Scientist: The target is the Holliday junction branch migration complex subunit RuvA from Polynucleobacter necessarius subsp. necessarius.

Its sequence is: MIGRIQGTLVSVHPPRLLVDCQGISYEVDVPMSTLYQLPQAGQKITLLTHFQVREDAQQLFGFATETEREAFRQLIKISGVGSRTALAVLSGMSVNELAQAIALQEAGRLTQVPGIGKRTAERLCLELKGKLAPDLGVAGGKPQAIETSSEVLQALLALGYSEKEALLALKQIPADTSISDGIRMGLKYLSKA

The starting minibinder is: SRERDEKFNRIMERGLEWFKENVRSERLRRELEALYREFRKMPAEEGAEKFFMYFWILYGEAQ

Folding the sequences together gives this model.
Amino acid sequence: MIGRIQGTLVSVHPPRLLVDCQGISYEVDVPMSTLYQLPQAGQKITLLTHFQVREDAQQLFGFATETEREAFRQLIKISGVGSRTALAVLSGMSVNELAQAIALQEAGRLTQVPGIGKRTAERLCLELKGKLAPDLGVAGGKPQAIETSSEVLQALLALGYSEKEALLALKQIPADTSISDGIRMGLKYLSKA
Amino acid sequence: SRERDEKFNRIMERGLEWFKENVRSERLRRELEALYREFRKMPAEEGAEKFFMYFWILYGEAQ
């Protein structure tokens, strides 16, 4: 229902915001990643939102990016993951880190989030596989670094390594590495596994 | 930088203050405060990430 708000940031009582939109002020709960990016109170902000309606409550959740909101929406679909647990996940790890953990099936990394046990972490890995695309750029994904990482990934897959093996190897490769050096470093890492 | 670290530390501190003012359970207040003290020993961004992970979970228990 409410998908986006634009207004004046009235107050920040972390992690809850008050945003005034032409005389109506909305209470908005946000993950830490959004909280850090906020301007000073009194300035204009725009938040992408998720409006959750329950029998005894209505809640508005806010995000700086569509990627964060989509991750939140995917998380809350999983049995055992409610909105507060999803906010906890997105406060403790970036969407890219979450996507990498899912792509690598690192359920143990997800159990570090309080409220997520082994069973729920395994369900997250299974049900979200292929739903969140990790950004393989280490330093925020410069266009050149992204292209190099994609070519190194394709080369490792062509040599017969699994997606999991190739992604693990890519985590060891600096973002500004040439394609040929990236392949060499990836093969070196994979020879140790 | 020091300015970035101070921002993370300040939002943790304000979050703890809010929790202590708005959550009745003394057990949950003490639990979050103890976690805050541990997470303040970490690099500021990592500490804030962990702090707000637990904040949301403990706040849910208080409801």

Colleague: Every structure and every change in binding discussed here is a computer prediction, not a measurement.

Scientist: What does p.Trp56Leu do, in the binder's third helix?

Colleague: It is predicted to be damaging, so the starting design remains the incumbent. Binder Trp56 rests against target Pro15, Asp29, Leu87 and Ala88. Leucine may be a poor replacement for that broad ring, but the variant cannot be placed reliably on the target, so its contacts are unknown.

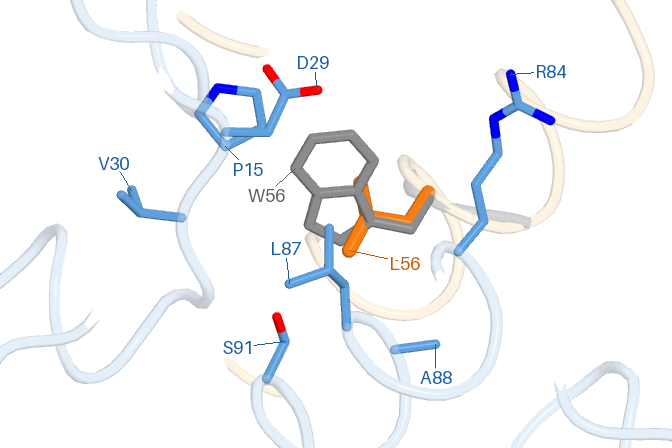
The p.Trp56Leu variant is laid onto the earlier pose, with the old side chain gray, the new one orange, and target residues including Pro15, Asp29, Leu87 and Ala88 blue. Throughout, dashed lines are the polar contacts of just the one model drawn; some don't hold up in repeat predictions, and the text doesn't count them.

Scientist: And p.Tyr59Gln, a turn further along?

Colleague: That is predicted to be tolerated, with no real gain, and the incumbent stays. Binder Tyr59 only grazes target Arg16 and Arg84, whereas glutamine forms a hydrogen bond to Arg84. That bond may do little more than replace bonds to water.

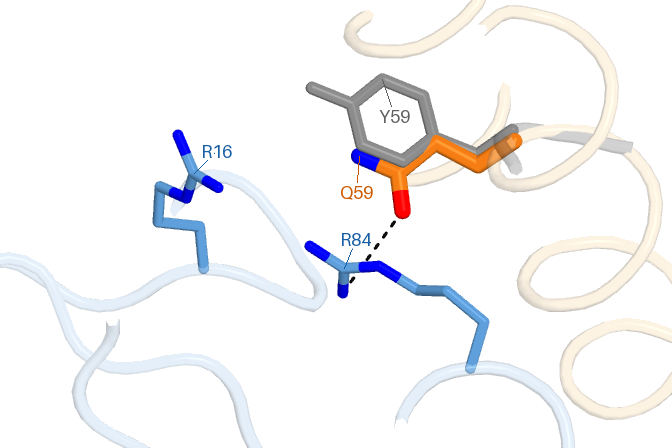
Binder p.Tyr59Gln is shown with target Arg16 and Arg84.

Scientist: How does p.Trp56Tyr fare?

Colleague: The modelled interaction gets weaker, and Trp56 stays. No dependable pose shows whether tyrosine keeps any of the packing against target Pro15, Asp29, Leu87 and Ala88. An aromatic ring alone is apparently not enough to stand in for tryptophan.

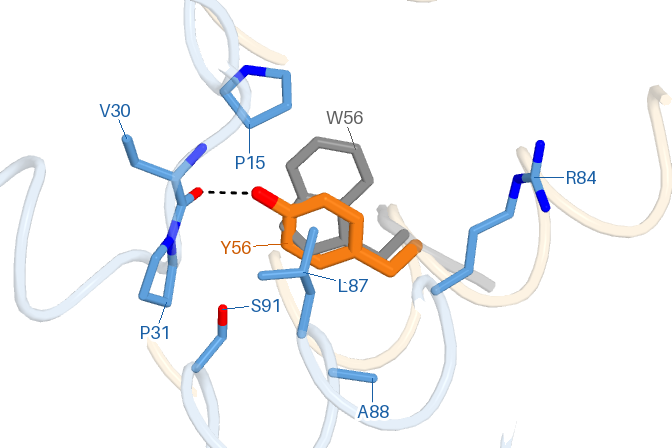
Binder p.Trp56Tyr appears among target Pro15, Arg84, Leu87 and Ala88.

Scientist: What about p.Gln63Tyr, at the binder's C-terminus?

Colleague: The predicted effect is neutral, so it is not carried forward. The glutamine brushes target Arg84, and the tyrosine finds no lasting contact. This loop position seems to contribute little with either side chain.

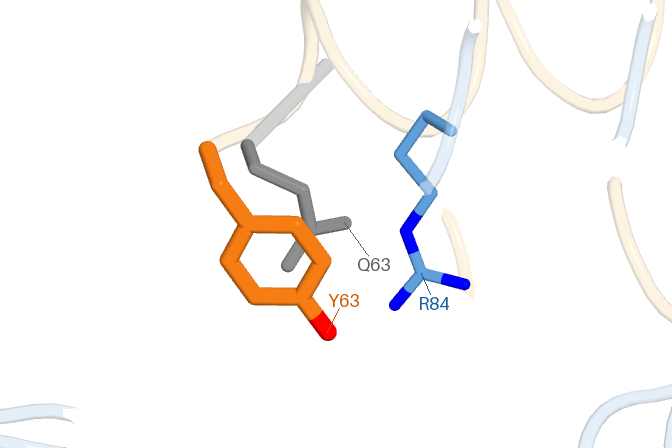
Binder p.Gln63Tyr is drawn with target Arg84.

Scientist: Back in the third helix, what happens with p.Met53Asn?

Colleague: It is computed to be unfavorable and is dropped. Binder Met53 lies against target Ala88, Gly92, Val113 and Pro114, a largely nonpolar patch suited to a flexible, hydrophobic side chain. Shorter, polar asparagine probably matches it poorly, though the variant's placement is too uncertain to confirm that.

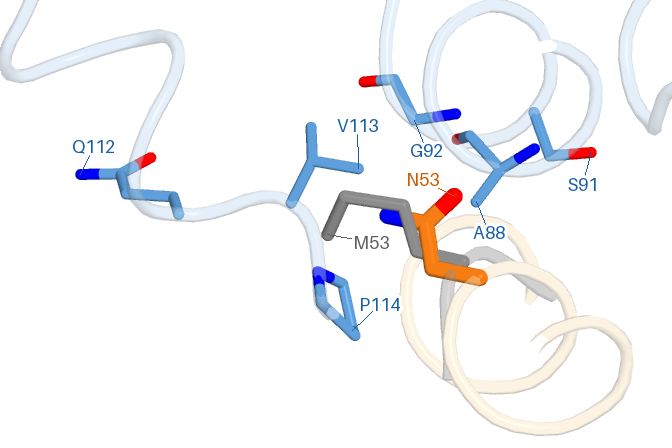
Binder p.Met53Asn is shown with target Ala88, Gly92, Val113 and Pro114.

Scientist: Suppose p.Ile11Trp in the first helix is combined with p.Trp56Val.

Colleague: The predicted effect is negative, and neither is kept. In the incumbent, Ile11 touches target Met32 and Leu35, while Trp56 covers the patch around target Pro15 and Leu87. Added bulk could crowd the first site, or valine could fit the second badly. With no trustworthy pose and both changing together, the cause stays open.

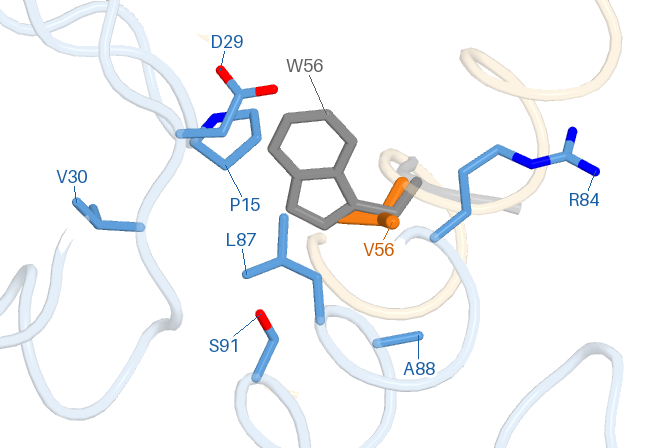
The p.Trp56Val substitution is shown near target Pro15, Asp29, Leu87 and Ala88.

Scientist: And p.Trp56Lys by itself?

Colleague: The modelled interaction gets far weaker, so the incumbent stands. Lysine removes the ring that packs against target Leu87 and Ala88 and could bring a positive charge near target Arg84. Repulsion or burial of that charge might explain the size of the loss, but there is no reliable pose to check.

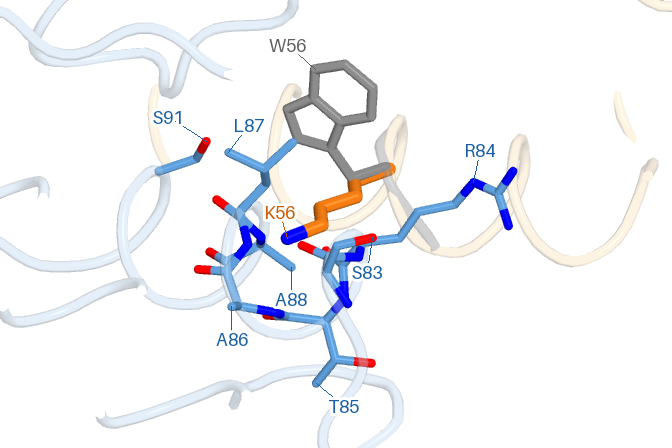
The p.Trp56Lys variant is overlaid on the earlier pose, with target Arg84, Thr85, Leu87 and Ala88.

Scientist: What comes of p.Arg14Gln, in the first helix?

Colleague: It is predicted to be advantageous, and this variant becomes the incumbent. Binder Arg14 touches target Pro14 and hydrogen bonds to the backbone of target Val12. Glutamine keeps only the proline contact, so the contacts do not explain the gain. A shorter, neutral side chain may simply be easier to accommodate.

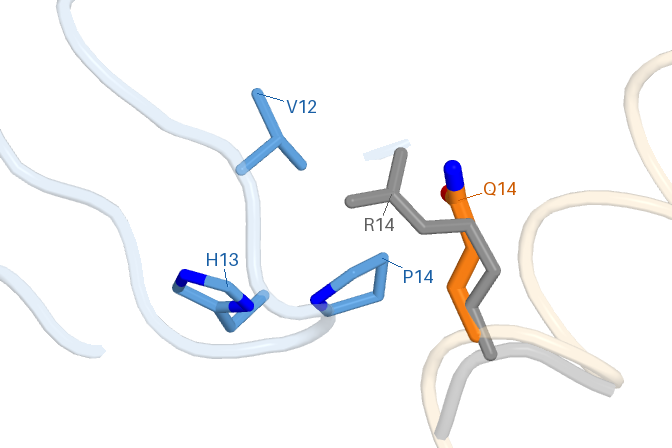
Binder p.Arg14Gln appears beside target Val12, His13 and Pro14.

Scientist: With Gln14 in place, how does p.Tyr54Glu compare?

Colleague: It is computed to be unfavorable, so the third helix keeps Tyr54. Both side chains contact target Pro114. Aromatic rings pair well with proline rings, and a charged glutamate probably makes a poorer partner even while touching the same residue.

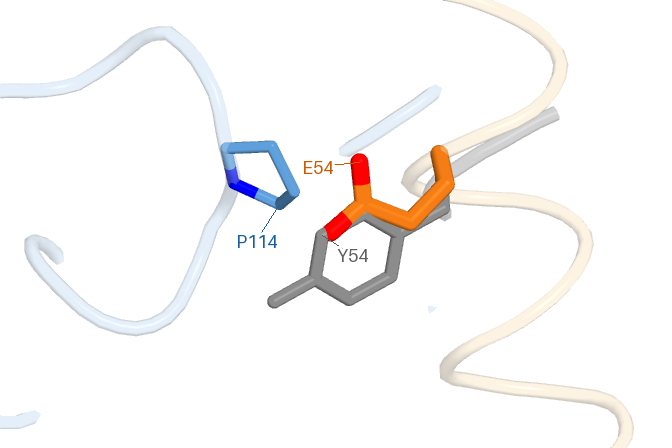
Binder p.Tyr54Glu is drawn with target Pro114.

Scientist: What about reversing a charge early in the first helix, with p.Arg4Glu?

Colleague: The modelled interaction is about as strong as before, and the incumbent is unchanged. Binder Arg4 both leans on and hydrogen bonds to target Tyr36, which glutamate scarcely reaches. Those arginine contacts seem dispensable, perhaps because binder Lys7 and Phe8 also engage that tyrosine.

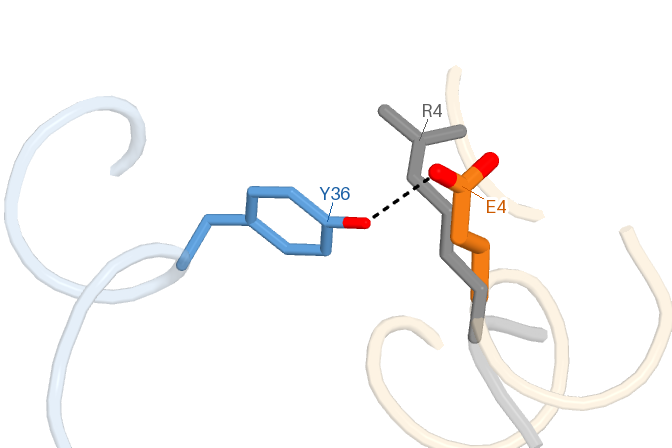
Binder p.Arg4Glu is shown with target Tyr36.

Scientist: How does p.Phe55Leu do, in the third helix?

Colleague: The predicted effect is positive, and Leu55 joins Gln14 in the incumbent. Leucine sits against target Pro15 as phenylalanine does, while binder Trp18 gains contacts with target Pro14, Pro15 and Arg16. The smaller side chain plausibly leaves room for that tryptophan to settle onto the target.

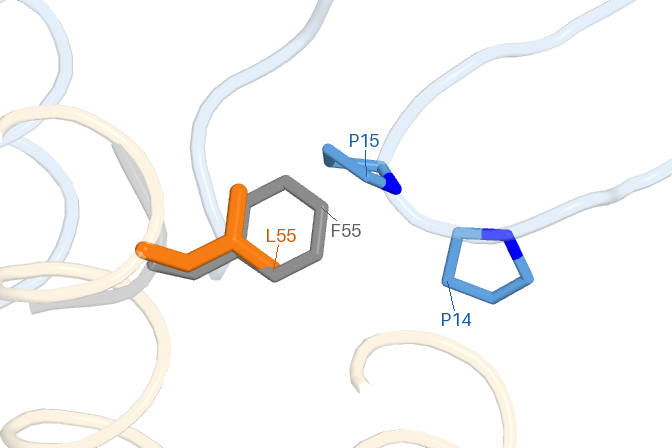
Binder p.Phe55Leu appears with target Pro14 and Pro15.

Scientist: And p.Tyr59Glu on that background?

Colleague: It is predicted to be tolerated but no better, so it is not adopted. In this incumbent, Tyr59 hydrogen bonds to target Arg16 and rests on target Arg84. Glutamate keeps the Arg84 contact and adds a salt bridge to it. However, the Arg16 bond goes, as does one between binder Trp56 and the backbone of target Val30, so gains and losses may cancel.

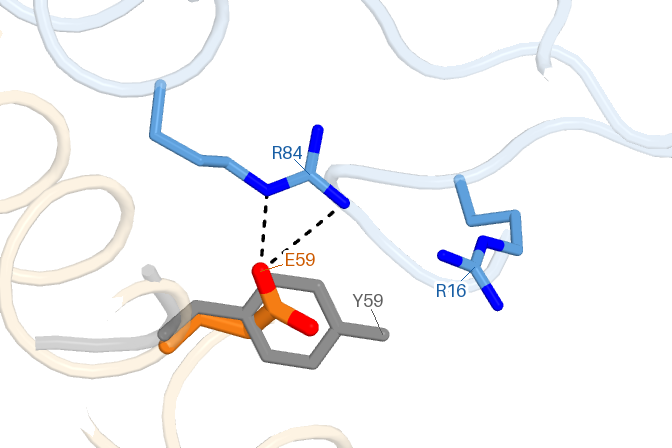
Binder p.Tyr59Glu is drawn with target Arg16 and Arg84.

Scientist: What happens when p.Glu49Arg and p.Trp56Asn come together in the third helix?

Colleague: The modelled interaction gets stronger, and both enter the incumbent. Binder Glu49 touches target Met32. Arginine keeps that contact, reaches target Gly92 and forms a salt bridge with target Glu97.

At position 56, asparagine gives up tryptophan's contacts with target Pro15 and Asp29 and its bond to the Val30 backbone. It still meets target Leu87 and Ala88, and it hydrogen bonds to Arg84 where tryptophan packs against it. Elsewhere, binder Phe52 loses target Pro15, and binder Tyr59 loses its bond to target Arg16. The new polar pairings may outweigh these losses, but neither substitution appears alone, so neither can take the credit.

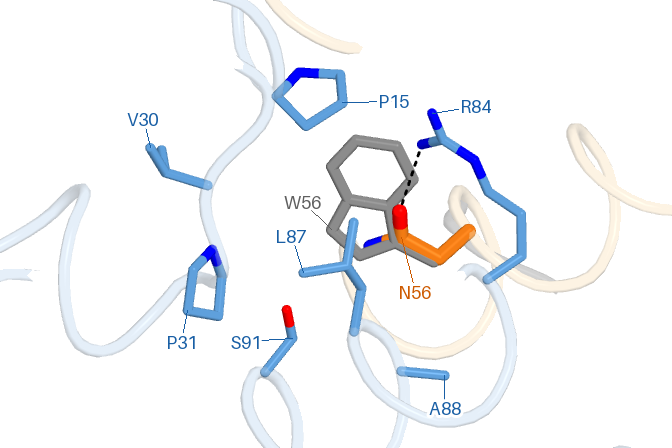
The p.Trp56Asn substitution is shown among target Pro15, Val30, Arg84, Leu87 and Ala88.

Scientist: How about p.Asn9Arg with p.Tyr54Asp?

Colleague: The pair is predicted to be damaging and is set aside. Binder position 9, in the first helix, has no stable contact with the target before or after. At position 54, aspartate only skims target Pro114, where tyrosine packs against it. Losing the ring would fit the glutamate result, although an effect of Arg9 cannot be excluded.

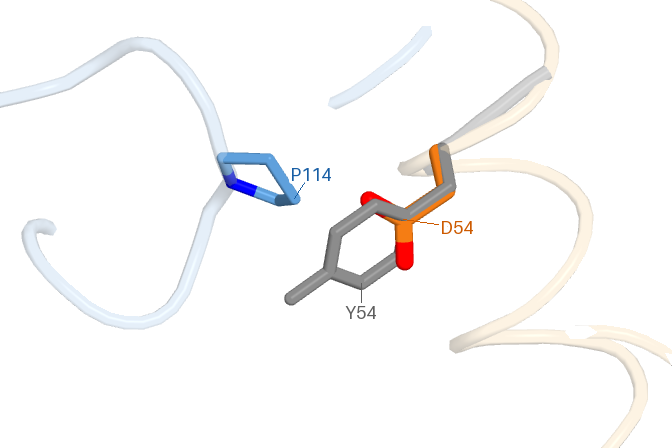
The p.Tyr54Asp substitution appears with target Pro114.

Scientist: What does p.Phe52Val do, in the third helix?

Colleague: Its predicted effect is negative, so Phe52 stays. The phenylalanine spans target Pro14, Met32 and Leu35, while valine keeps the latter two and trades Pro14 for Ser91. Other binder residues shift: Ile11 gains target Leu35, Leu55 gains Pro14, and Asn56 gains Pro15. Meanwhile, binder Trp18 loses target Pro15 and Arg16, and binder Lys7 loses its hydrogen bond to the backbone of target Leu38. The interface seems to rearrange around the smaller side chain without making up for the ring.

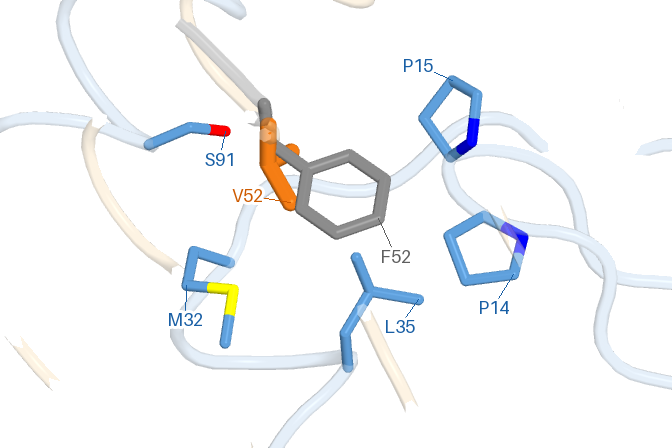
Binder p.Phe52Val is shown with target Pro14, Pro15, Met32, Leu35 and Ser91.

Scientist: And if p.Lys7Arg, in the first helix, accompanies p.Phe52Val?

Colleague: That combination is also computed to be unfavorable against the incumbent, and neither is kept. Binder Lys7 hydrogen bonds to the backbones of target Tyr36 and Leu38. Arginine still lies against Tyr36 but makes neither bond, and Val52 again swaps target Pro14 for Ser91. Binder Ile11 picks up target Leu35 and Tyr36, binder Leu55 picks up Pro14, and binder Trp18 loses Arg16. Since valine is unfavorable alone, the arginine's own effect is unclear.

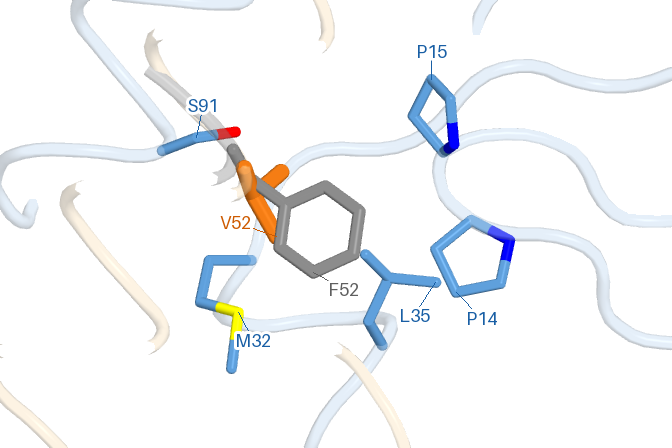
The p.Phe52Val substitution in this paired variant is drawn with target Pro14, Met32, Leu35 and Ser91.

Scientist: Which design comes out best overall?

Colleague: The one carrying p.Arg14Gln, p.Glu49Arg, p.Phe55Leu and p.Trp56Asn. It is predicted to bind far better than the starting design, and its interface is modelled with confidence.

Its sequence is: SRERDEKFNRIMEQGLEWFKENVRSERLRRELEALYREFRKMPAEEGARKFFMYLNILYGEAQ

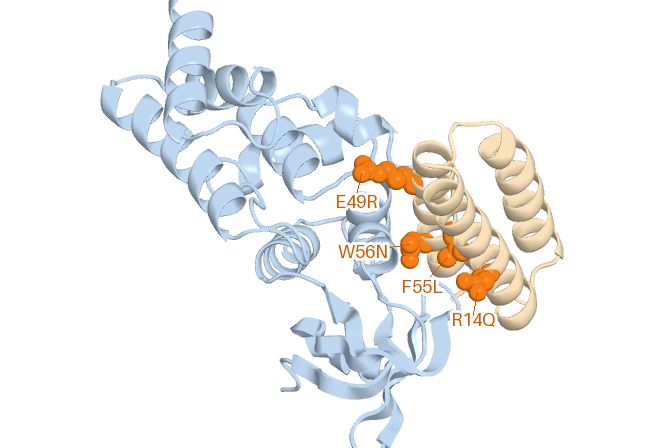
The whole final complex shows the target in pale blue and the binder in pale orange, with side chains that differ from the start as orange spheres.

Scientist: So what does this target want from a binder?

Colleague: The predictions favor a largely nonpolar face built from the binder's first and third helices. It has a large ring at 52 over target Pro14, Met32 and Leu35, a hydrophobic side chain such as methionine at 53, and tyrosine at 54 against target Pro114. Binder Phe8, Ile11, Trp18 and Ile57 add packing, and Lys7 bonds to the target backbone, though no variant isolates their contributions.

The predictions also favor neutral glutamine over arginine at 14, and leucine over phenylalanine at 55. Arginine at 49 and asparagine at 56 are favored as a pair, reaching target Glu97 and Arg84 respectively. The substitutions at 4, 59 and 63 make little computed difference.

What they argue against is valine at 52, asparagine at 53, an acidic residue at 54, and replacing Trp56 on its own with leucine, tyrosine or, above all, lysine.